The target is a bacterial endonuclease, or possibly one domain of it: MKPWYVYILRCADDTLYTGITNDLEMRLRTHAEGRGAKYTRGRLPVELLYREQATSRGEATRREMAIKRLPRQGKLALVGGQGG

The starting antibody Fv, numbered sequentially along each chain, is: VH: DVQLVESGGGLVQPGGSLRLSCTVSGISLSLYGITWVRQAPGKGLEYIGYIFSSGATNYADSVKGRFTISKDTSKNTVYLQMNSLRAEDTAVYYCARGLGGNTAMNLWGQGTLVTVSS VL: DIQMTQSPSTLSASVGDRVTITCQSSQNIKNNDGLSWYQQKPGKAPKLLIYWASILQSGVPSRFSGSGSGTEFTLTISSLQPDDFATYYCAGRVRLSPWTFGQGTKLEIK

Predicted complex (target, then binder):
Amino acid sequence: MKPWYVYILRCADDTLYTGITNDLEMRLRTHAEGRGAKYTRGRLPVELLYREQATSRGEATRREMAIKRLPRQGKLALVGGQGG
Amino acid sequence: DVQLVESGGGLVQPGGSLRLSCTVSGISLSLYGITWVRQAPGKGLEYIGYIFSSGATNYADSVKGRFTISKDTSKNTVYLQMNSLRAEDTAVYYCARGLGGNTAMNLWGQGTLVTVSS
Amino acid sequence: DIQMTQSPSTLSASVGDRVTITCQSSQNIKNNDGLSWYQQKPGKAPKLLIYWASILQSGVPSRFSGSGSGTEFTLTISSLQPDDFATYYCAGRVRLSPWTFGQGTKLEIK
């Protein structure tokens, strides 16, 4: 079973997009090719800003919701806390 | 752990070309991009360019058209191709990675010296 | 490419002093997420201190802080330590443009 991730993308207009996936490399490629979410398709290129692993889809969904509620500064602070 | 090692520096004549390598370990170039920065002797830092995980690139105006950044993900290596070299390109060249995307440069290689001289 | 104007070029100070270094950008840096600060010692690669104008990089002492918005940004060292004598650079960008470094500030012992 592939691990679940919660991730944040930085879009070309400097806005932030939060999502979940169990295949981060494929999902980033999907976004980059303009086949991802409607939000990111109009804002290419995008780049991975943050990722964290979750133990289940349910946990990933709960973390996604929590992260979306953060103000921008709160989302940015997550970047400083992630390992190398 | 993440490490970046630059190589390929040396002496080259004006008008010549040189390719630098940045070998990356500990992270996937499918997920993360790499920055090139240079520093002329006794001078400040100068941004050269960035390669996104997607393969898209950006460049400082001073090197556009002469320098190209590329990567080979199977070798986990980023390249800086430098053409039409000039004396003012003499510098230590660093590669660096960002915290997430091109946010900031939190990890730097040791640098490789390029000398452009007759 | 934006321009970054850093001041002063050289700053002399004593251990224990509070020092401030300023950068001004030629364009508005939206949301402060295109501004970072670096420390460099001779013969070494630069070290990230502050990113997104005010967020302290992991492992950097809390005596370092960043502030500012728009076109004017500052790095402050609240009580200078011997290890802090170095050259400091800001770097700025707008959106996904290339970064531009300031000219640097050499912080010297008085």
């Amino acid at each position: 079973m592939k691990p679940w991730y919660v991730y944040i993308l930085r879009c070309a207009d400097d806005t932030l997009y939060t999502g979940i996936t169990n295949d981060l490399e494929m999902r980033l490629r999907t976004h980059a090719e303009g086949r991802g979410a409607k939000y990111t398709r109009g804002r290419l290129p995008v780049e991975l800003l943050y990722r964290e692993q979750a133990t289940s889809r349910g946990e990933a969904t709960r973390r996604e919701m929590a992260i979306k509620r953060l103000p921008r500064q709160g989302k940015l602070a997550l970047v400083g806390g992630q390992g190398g | 752990d993440v490490q970046l090692v630059e190589s390929g520096g040396g002496l080259v004549q004006p008008g010549g070309s040189l390719r630098l390598s940045c070998t990356v370990s500990g992270i996937s170039l499918s997920l993360y991009g790499i920055t090139w920065v240079r520093q002329a002797p006794g001078k400040g830092l100068e941004y050269i360019g960035y390669i996104f995980s997607s393969g898209a690139t950006n460049y400082a105006d001073s090197v556009k058209g002469r320098f190209t950044i590329s990567k080979d993900t199977s070798k986990n290596t980023v390249y800086l191709q430098m053409n039409s070299l000039r004396a003012e390109d003499t510098a230590v060249y660093y590669c660096a990675r960002g915290l997430g995307g091109n946010t900031a440069m939190n990890l730097w290689g040791q640098g490789t010296l390029v000398t452009v001289s007759s | 490419d934006i321009q970054m104007t850093q001041s002063p070029s050289t700053l002399s100070a004593s251990v224990g002093d509070r020092v401030t270094i300023t950068c001004q950008s030629s364009q508005n840096i939206k949301n402060n997420d295109g501004l970072s600060w670096y420390q460099q010692k001779p013969g070494k690669a630069p070290k990230l201190l502050i990113y997104w104008a005010s967020i302290l990089q992991s492992g950097v002492p809390s005596r370092f802080s960043g502030s500012g918005s728009g076109t004017e940004f500052t790095l402050t060292i609240s009580s200078l330590q011997p290890d802090d004598f170095a050259t400091y650079y800001c770097a700025g960008r707008v959106r996904l443009s290339p970064w531009t470094f300031g000219q640097g500030t050499k912080l010297e012992i008085k």

All structures and binding outcomes here are computational predictions, and none has been measured.

What happens when heavy-chain S30Q and N106H are made together? The pair is predicted to boost binding. In CDR-H1, Gln30 keeps the serine's contact with the target's Glu25, and its longer side chain adds a hydrogen bond to the target's Arg29. Position 106 in CDR-H3 makes no lasting contact before or after. The new bond may help, but neither change is tested alone. This design becomes the parent, the best so far and the basis for the next trial.

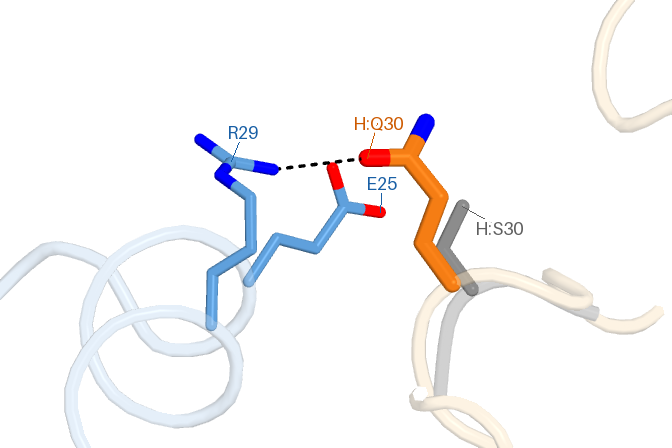
Heavy-chain S30Q beside the target's Glu25 and Arg29, with the old side chain gray, the new one orange and target residues blue. Each close-up shows one of several predicted models, with close polar atoms joined by dashes; some don't hold up in repeat predictions, and the text doesn't count them.

How do light-chain L96M and W99L, both in CDR-L3, affect the parent? Predicted binding gets a large boost. Leu96 lay against the target's Arg10 and Ala12, whereas the more flexible Met96 meets Cys11, Ala12 and Glu47. Position 99 stays off the target. Elsewhere a backbone hydrogen bond is lost, but heavy-chain Leu107 and light-chain Asp33 and Tyr51 gain contacts with the target's Gly84, Leu76 and Gly80, respectively. The benefit may lie in this wider resettling. Both changes are carried forward.

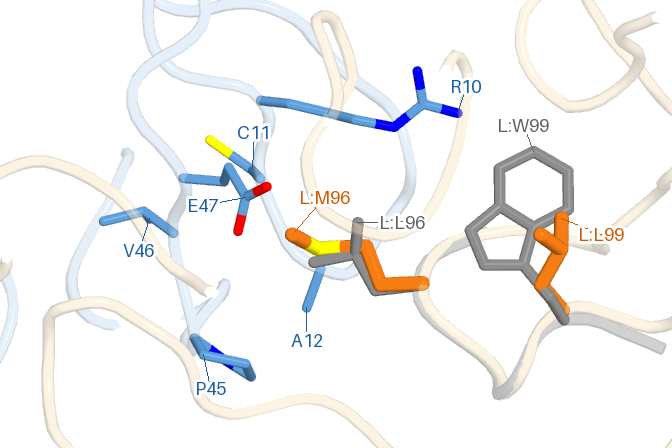
Light-chain L96M and W99L with the target's Arg10, Cys11, Ala12, Pro45, Val46 and Glu47.

What does light-chain Y51F do? It is predicted to diminish binding. Both rings at this framework position rest against the target's Gly80, so the contacts do not explain the drop. Tyrosine's hydroxyl does bond to the Gly80 backbone in the starting design, which suggests that a hydrogen-bond donor is useful here. Tyr51 stays.

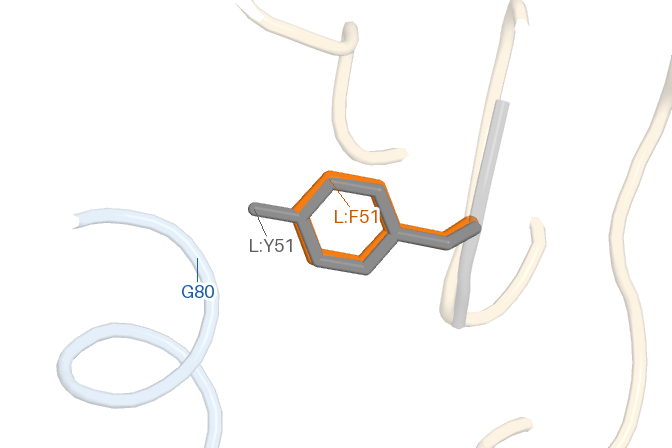
Light-chain Y51F beside the target's Gly80.

What follows from heavy-chain S53I in CDR-H2? Binding is expected to diminish. Ser53 has no stable contact, while isoleucine reaches the target's Leu28 and Ala32. Light-chain Tyr51 also trades its packing against the target's Gly80 for a hydrogen bond. The new hydrophobic contacts look favorable and do not account for the loss, though a branched side chain may strain the loop. The parent is retained.

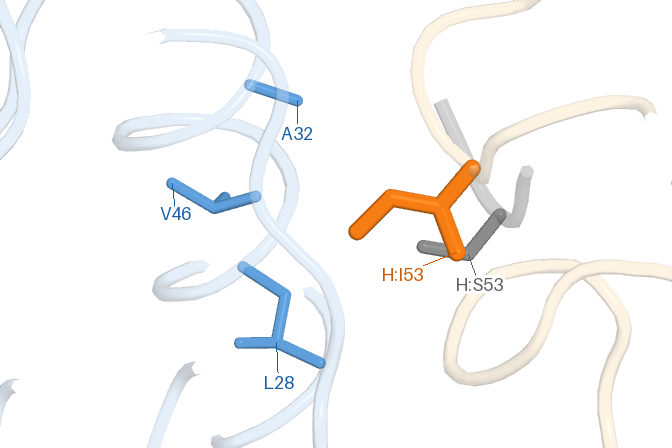
Heavy-chain S53I with the target's Leu28, Ala32 and Val46.

How does the design fare with heavy-chain Y32W and Y50N? The prediction is sharply diminished binding. In CDR-H1, Trp32 touches the target's Leu48 and Leu49 but lacks the tyrosine's hydrogen bond to Arg51. In CDR-H2, the shorter Asn50 gives up both the hydrogen bond and the packing with the target's Glu47. Heavy-chain Phe52 also loses the target's Pro45. Either tyrosine, or both, could be important, and the parent keeps them.

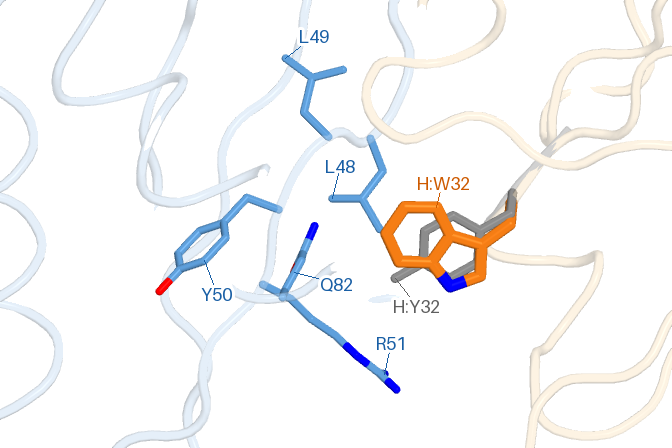
Heavy-chain Y32W with the target's Leu48, Leu49, Tyr50, Arg51 and Gln82.

What about heavy-chain Y32D with light-chain N31D? Together they are predicted to diminish binding greatly. Asp32 only grazes the target's Arg51 and loses Leu48. In CDR-L1, Asp31 gains a salt bridge with the target's Arg72 but drops the asparagine's hydrogen bond to Asp14, a target residue that now shares its charge. The lost aromatic ring and the clustered negative charge are both plausible costs. Neither change is kept.

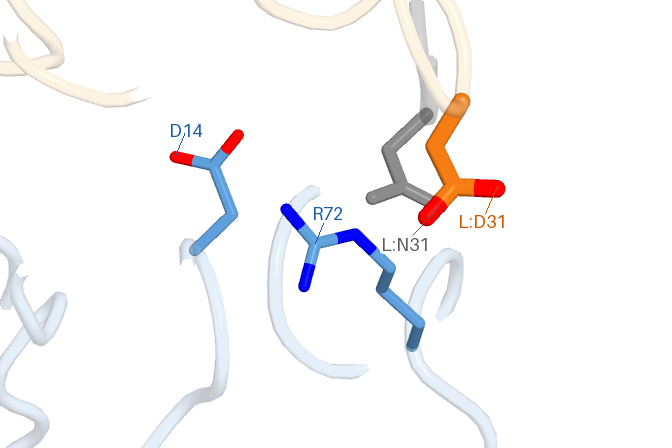
Light-chain N31D with the target's Asp14 and Arg72.

What is the effect of heavy-chain S54A and light-chain I55V? Predicted binding is essentially unchanged. Serine and alanine in CDR-H2 each just brush the target's Ala32, and position 55 in CDR-L2 has no lasting contact either way. Two light-chain interactions with the target's Leu76 disappear at no evident cost. These peripheral positions seem to tolerate conservative changes, and the parent stands.

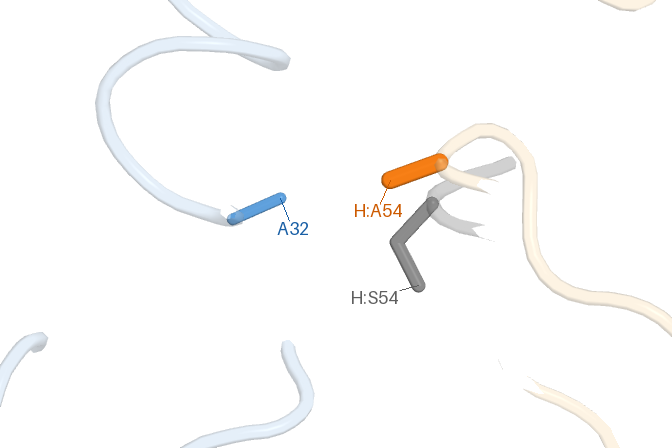
Heavy-chain S54A beside the target's Ala32.

And if heavy-chain G100P accompanies light-chain I55V? Binding is predicted to diminish steeply, and the antibody cannot be placed reliably on the target. In the parent, Gly100 of CDR-H3 skims the target's Glu47 and Leu49. Since I55V was tolerated in the previous trial, proline is the likelier cause: its ring restricts the backbone and takes up room that glycine leaves free. Both changes are dropped.

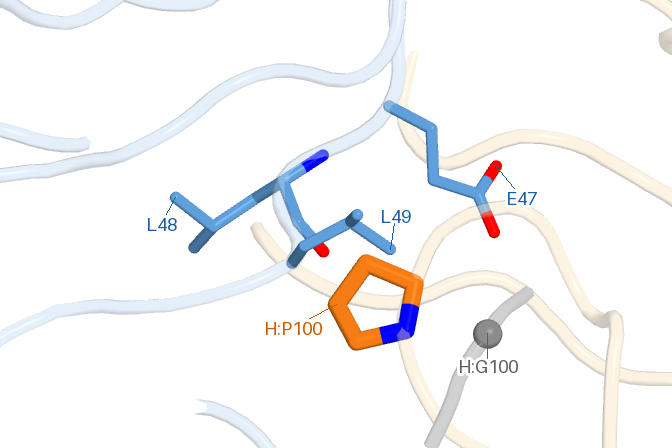
Heavy-chain G100P laid onto the parent's pose, with the target's Glu47, Leu48 and Leu49.

What comes of heavy-chain F52G and S54N? A large loss of binding is predicted, with no dependable model of the complex. Glycine removes the ring that lay against the target's Pro45, while Ser54 had only marginal contact with the target's Ala32. Losing the ring is the more obvious explanation, although asparagine may contribute. The parent is unchanged.

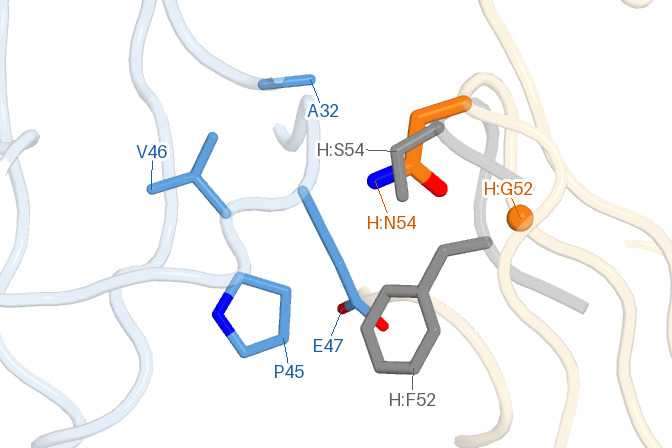
Heavy-chain F52G and S54N with the target's Ala32, Pro45, Val46 and Glu47.

What does light-chain M96G do on its own? It leaves predicted binding about level. The methionine's contacts with the target's Cys11, Ala12 and Glu47 vanish, while heavy-chain Asn102 gains a hydrogen bond to the target's Arg10. The side chain thus appears dispensable, which cautions against crediting its packing for the second trial's gain. Met96 remains in the parent.

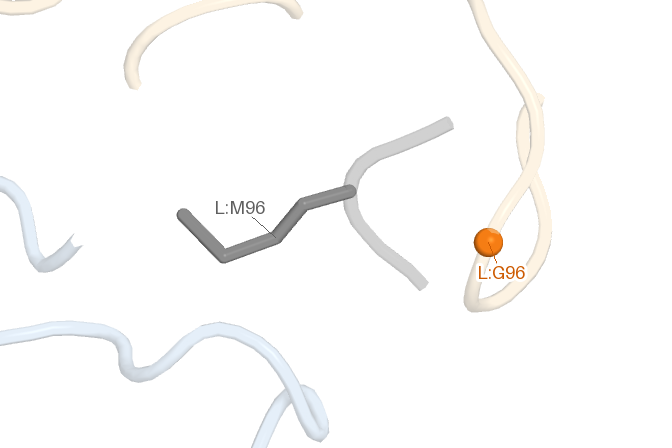
Light-chain M96G with the old binder laid onto the new pose, and no target residue near enough to draw.

How does heavy-chain L99E in CDR-H3 turn out? It is predicted to diminish binding. Leucine lightly touches the target's Leu49 and Val79. Glutamate also brushes Leu48 and Gln82 through Gly84 of the target, but forms no salt bridge. Heavy-chain Leu107 loses the target's Gly84 too. An unpaired charge probably suits this largely nonpolar patch poorly, and Leu99 is retained.

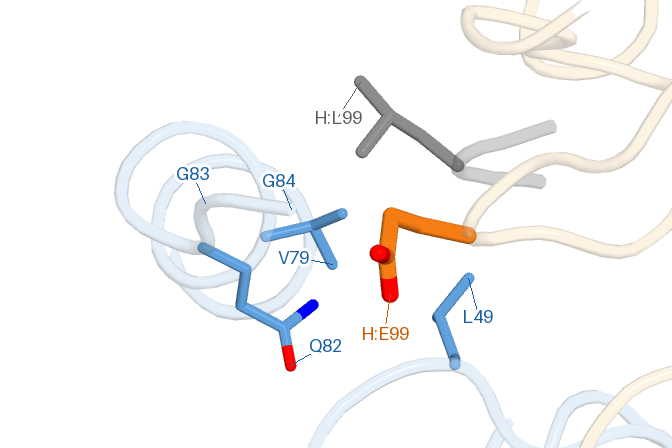
Heavy-chain L99E with the target's Leu49, Val79, Gln82, Gly83 and Gly84.

What happens with light-chain Y51K? The model predicts a boost in binding. Lysine preserves the contact with the target's Gly80 and adds a hydrogen bond to its backbone. Heavy-chain Leu99 now meets the target's Gln82, and light-chain Arg93 and Arg95 engage its Arg10. A flexible, positive donor plausibly suits the exposed carbonyl at this helix end, consistent with phenylalanine's poorer showing. This design becomes the parent.

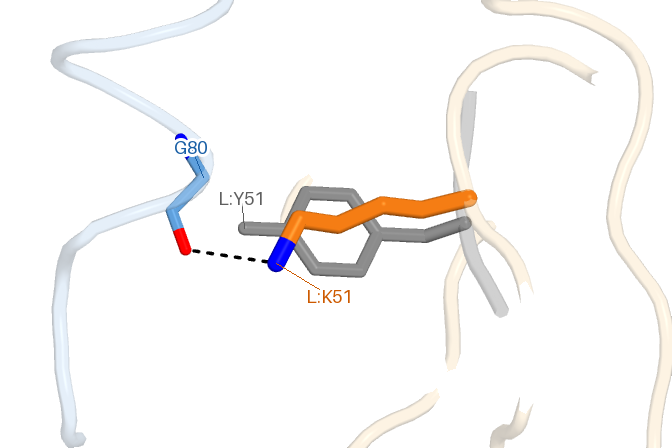
Light-chain Y51K beside the target's Gly80.

What results from heavy-chain Q30K with light-chain K51Y? Predicted binding is greatly diminished. Lys30 adds a salt bridge to the glutamine's contact with the target's Glu25, but Tyr51 lacks the hydrogen bond to the target's Gly80. Contacts with the target's Gln82, Asp14 and Leu76 also go. Undoing Y51K probably explains part of the drop, and the new salt bridge does not compensate. Neither change is adopted.

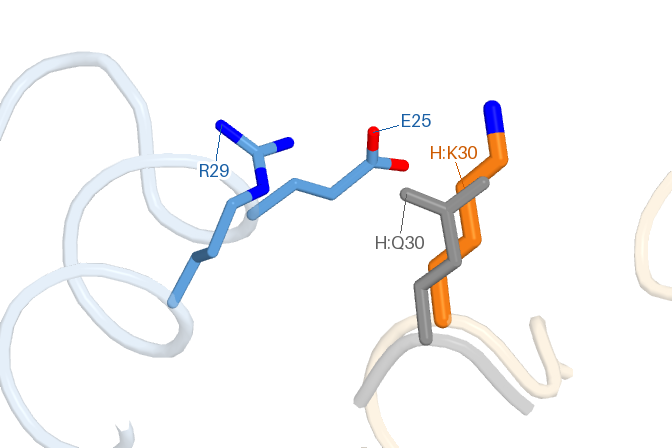
Heavy-chain Q30K with the target's Glu25 and Arg29.

What is the outcome of heavy-chain H106E? It is predicted to diminish binding severely. In the current parent, His106 hydrogen-bonds to the backbone of the target's Gly84, whereas glutamate makes no lasting contact. Heavy-chain Arg97, Leu99 and Leu107 also lose interactions with that tail, despite new backbone bonds at the target's Glu47 and Leu48. Gly84 ends the modelled chain, so its terminal carboxylate may repel glutamate. His106 stays.

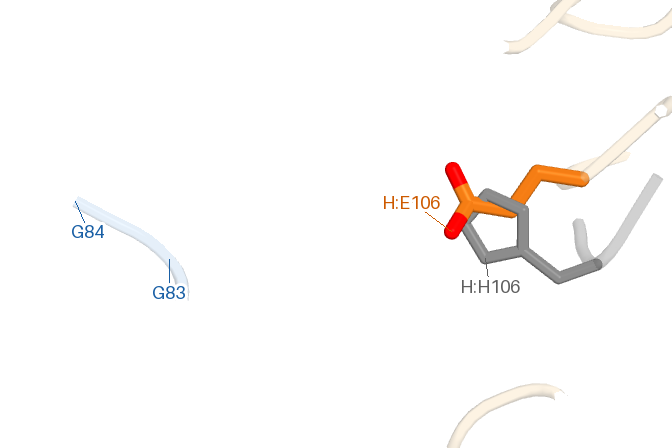
Heavy-chain H106E with the target's Gly83 and Gly84.

How do heavy-chain G100V and light-chain R95P perform? Binding is expected to diminish substantially. Valine presses against the target's Arg10 and Leu49, where glycine only skimmed the surface. In CDR-L3, Pro95 touches the target's Asp13 and Asp14 but loses the backbone hydrogen bond to Arg10. Light-chain Lys51 also loses its packing against the target's Gly80. Crowding at 100 or stiffening at 95 could displace the loops, and the parent keeps both original residues.

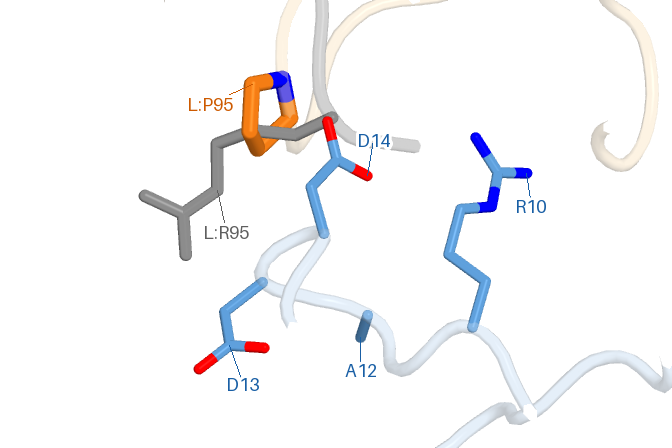
Light-chain R95P with the target's Arg10, Ala12, Asp13 and Asp14.

What about heavy-chain F52I and light-chain R93Y? Predicted binding is heavily diminished, and the binding geometry becomes uncertain. In the parent, Phe52 covers the target's Pro45 and Glu47, while Arg93 of CDR-L3 lies against the target's Arg10 despite their shared charge. Isoleucine may be a poor substitute for a flat ring, but the two effects cannot be separated. Both changes are discarded.

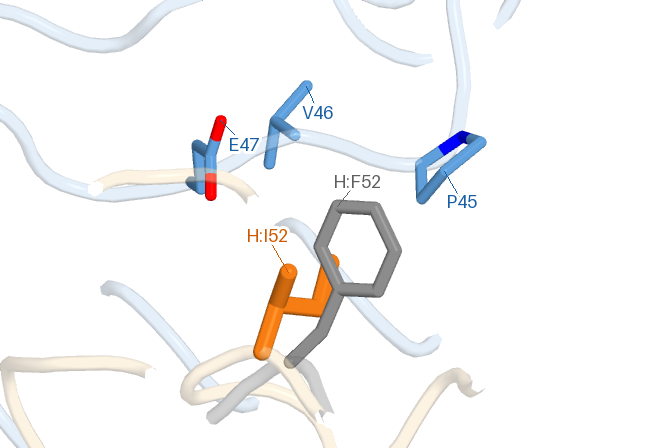
Heavy-chain F52I laid onto the parent's pose, with the target's Pro45, Val46 and Glu47.

What do light-chain D33P and R95L bring about? They are predicted to diminish binding sharply, leaving no trustworthy bound structure. Asp33 in CDR-L1 sits near the target's like-charged Asp14, but it also forms a salt bridge with Arg72 and touches Leu76. Proline cannot make that bridge and may distort the loop. Replacing Arg95, whose backbone bonds to the target's Arg10, could add to the cost. The parent stands.

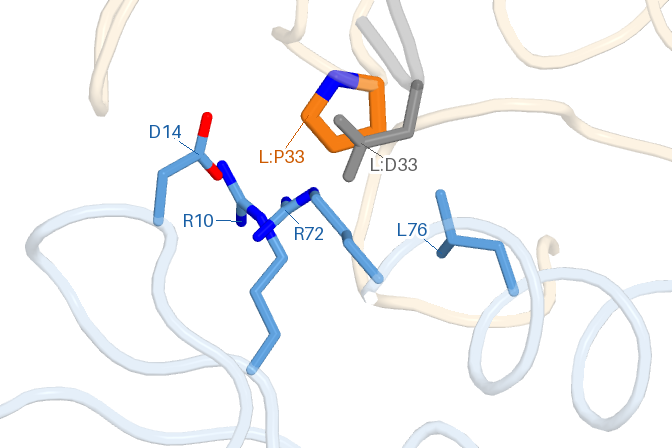
Light-chain D33P laid onto the parent's pose, with the target's Arg10, Asp14, Arg72 and Leu76.

What is the effect of heavy-chain L31G in CDR-H1? This single change is predicted to diminish binding greatly, and no reliable complex emerges. Leu31 nestles among the target's Leu24, Glu25, Leu28 and Leu48. Glycine leaves that mostly hydrophobic site empty and may loosen the loop, suggesting that the leucine is an anchor. It is retained.

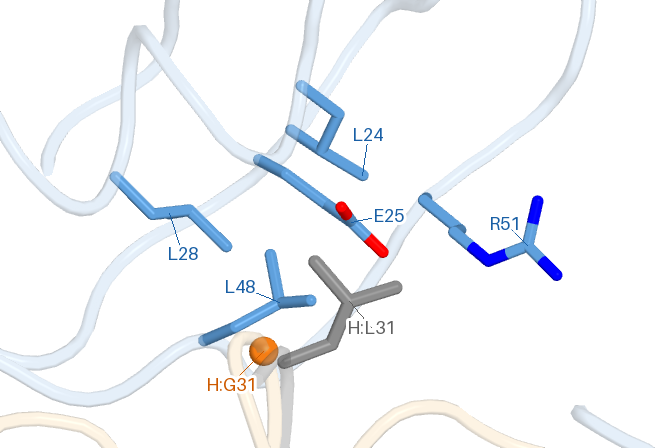
Heavy-chain L31G with the target's Leu24, Glu25, Leu28, Leu48 and Arg51.

The best design overall comes from the twelfth trial and carries heavy-chain S30Q and N106H with light-chain Y51K, L96M and W99L. It has a confidently modelled interface and is predicted to bind far better than the starting design.

Its sequence is: VH: DVQLVESGGGLVQPGGSLRLSCTVSGISLQLYGITWVRQAPGKGLEYIGYIFSSGATNYADSVKGRFTISKDTSKNTVYLQMNSLRAEDTAVYYCARGLGGNTAMHLWGQGTLVTVSS VL: DIQMTQSPSTLSASVGDRVTITCQSSQNIKNNDGLSWYQQKPGKAPKLLIKWASILQSGVPSRFSGSGSGTEFTLTISSLQPDDFATYYCAGRVRMSPLTFGQGTKLEIK

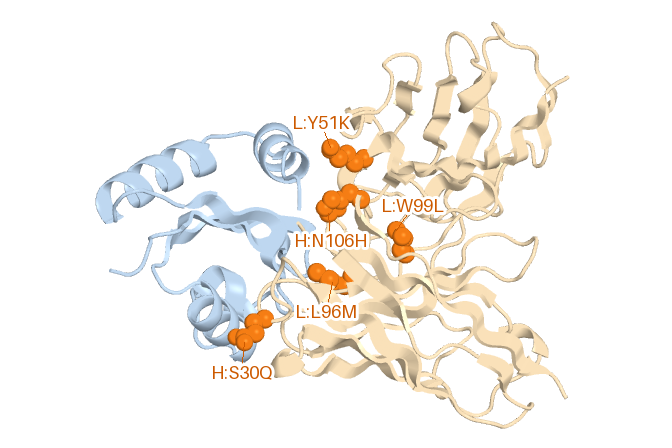
The whole final complex, with the target pale blue, the binder pale orange and side chains that differ from the start shown as orange spheres.

For this target, the predictions favor a hydrophobic side chain at heavy-chain 31 to fill the patch around the target's Leu24, Leu28 and Leu48. At the target's far end, they favor a flexible, positive donor at light-chain 51 for the Gly80 backbone, histidine over glutamate at heavy-chain 106 near Gly84, and leucine over glutamate at heavy-chain 99. Heavy-chain Arg97 and light-chain Trp52 also hold this region throughout the final model, though neither is varied.

With less certainty, because the evidence comes from paired changes, they favor aromatic heavy-chain Tyr32, Tyr50 and Phe52 along the target's Pro45 to Leu48 stretch, and glycine at heavy-chain 100. The same caution applies to light-chain Asn31 and Asp33 facing the target's Asp14 and Arg72, and light-chain Arg93 and Arg95 beside its Arg10. Heavy-chain 54 and light-chain 55 and 96 appear more forgiving.

The predictions argue against negative charge near the target's tail, isoleucine at heavy-chain 53, removal of anchoring side chains and, more tentatively, prolines in the contacting loops. An added salt bridge or hydrophobic contact does not by itself ensure better predicted binding, particularly when existing interactions are lost with it.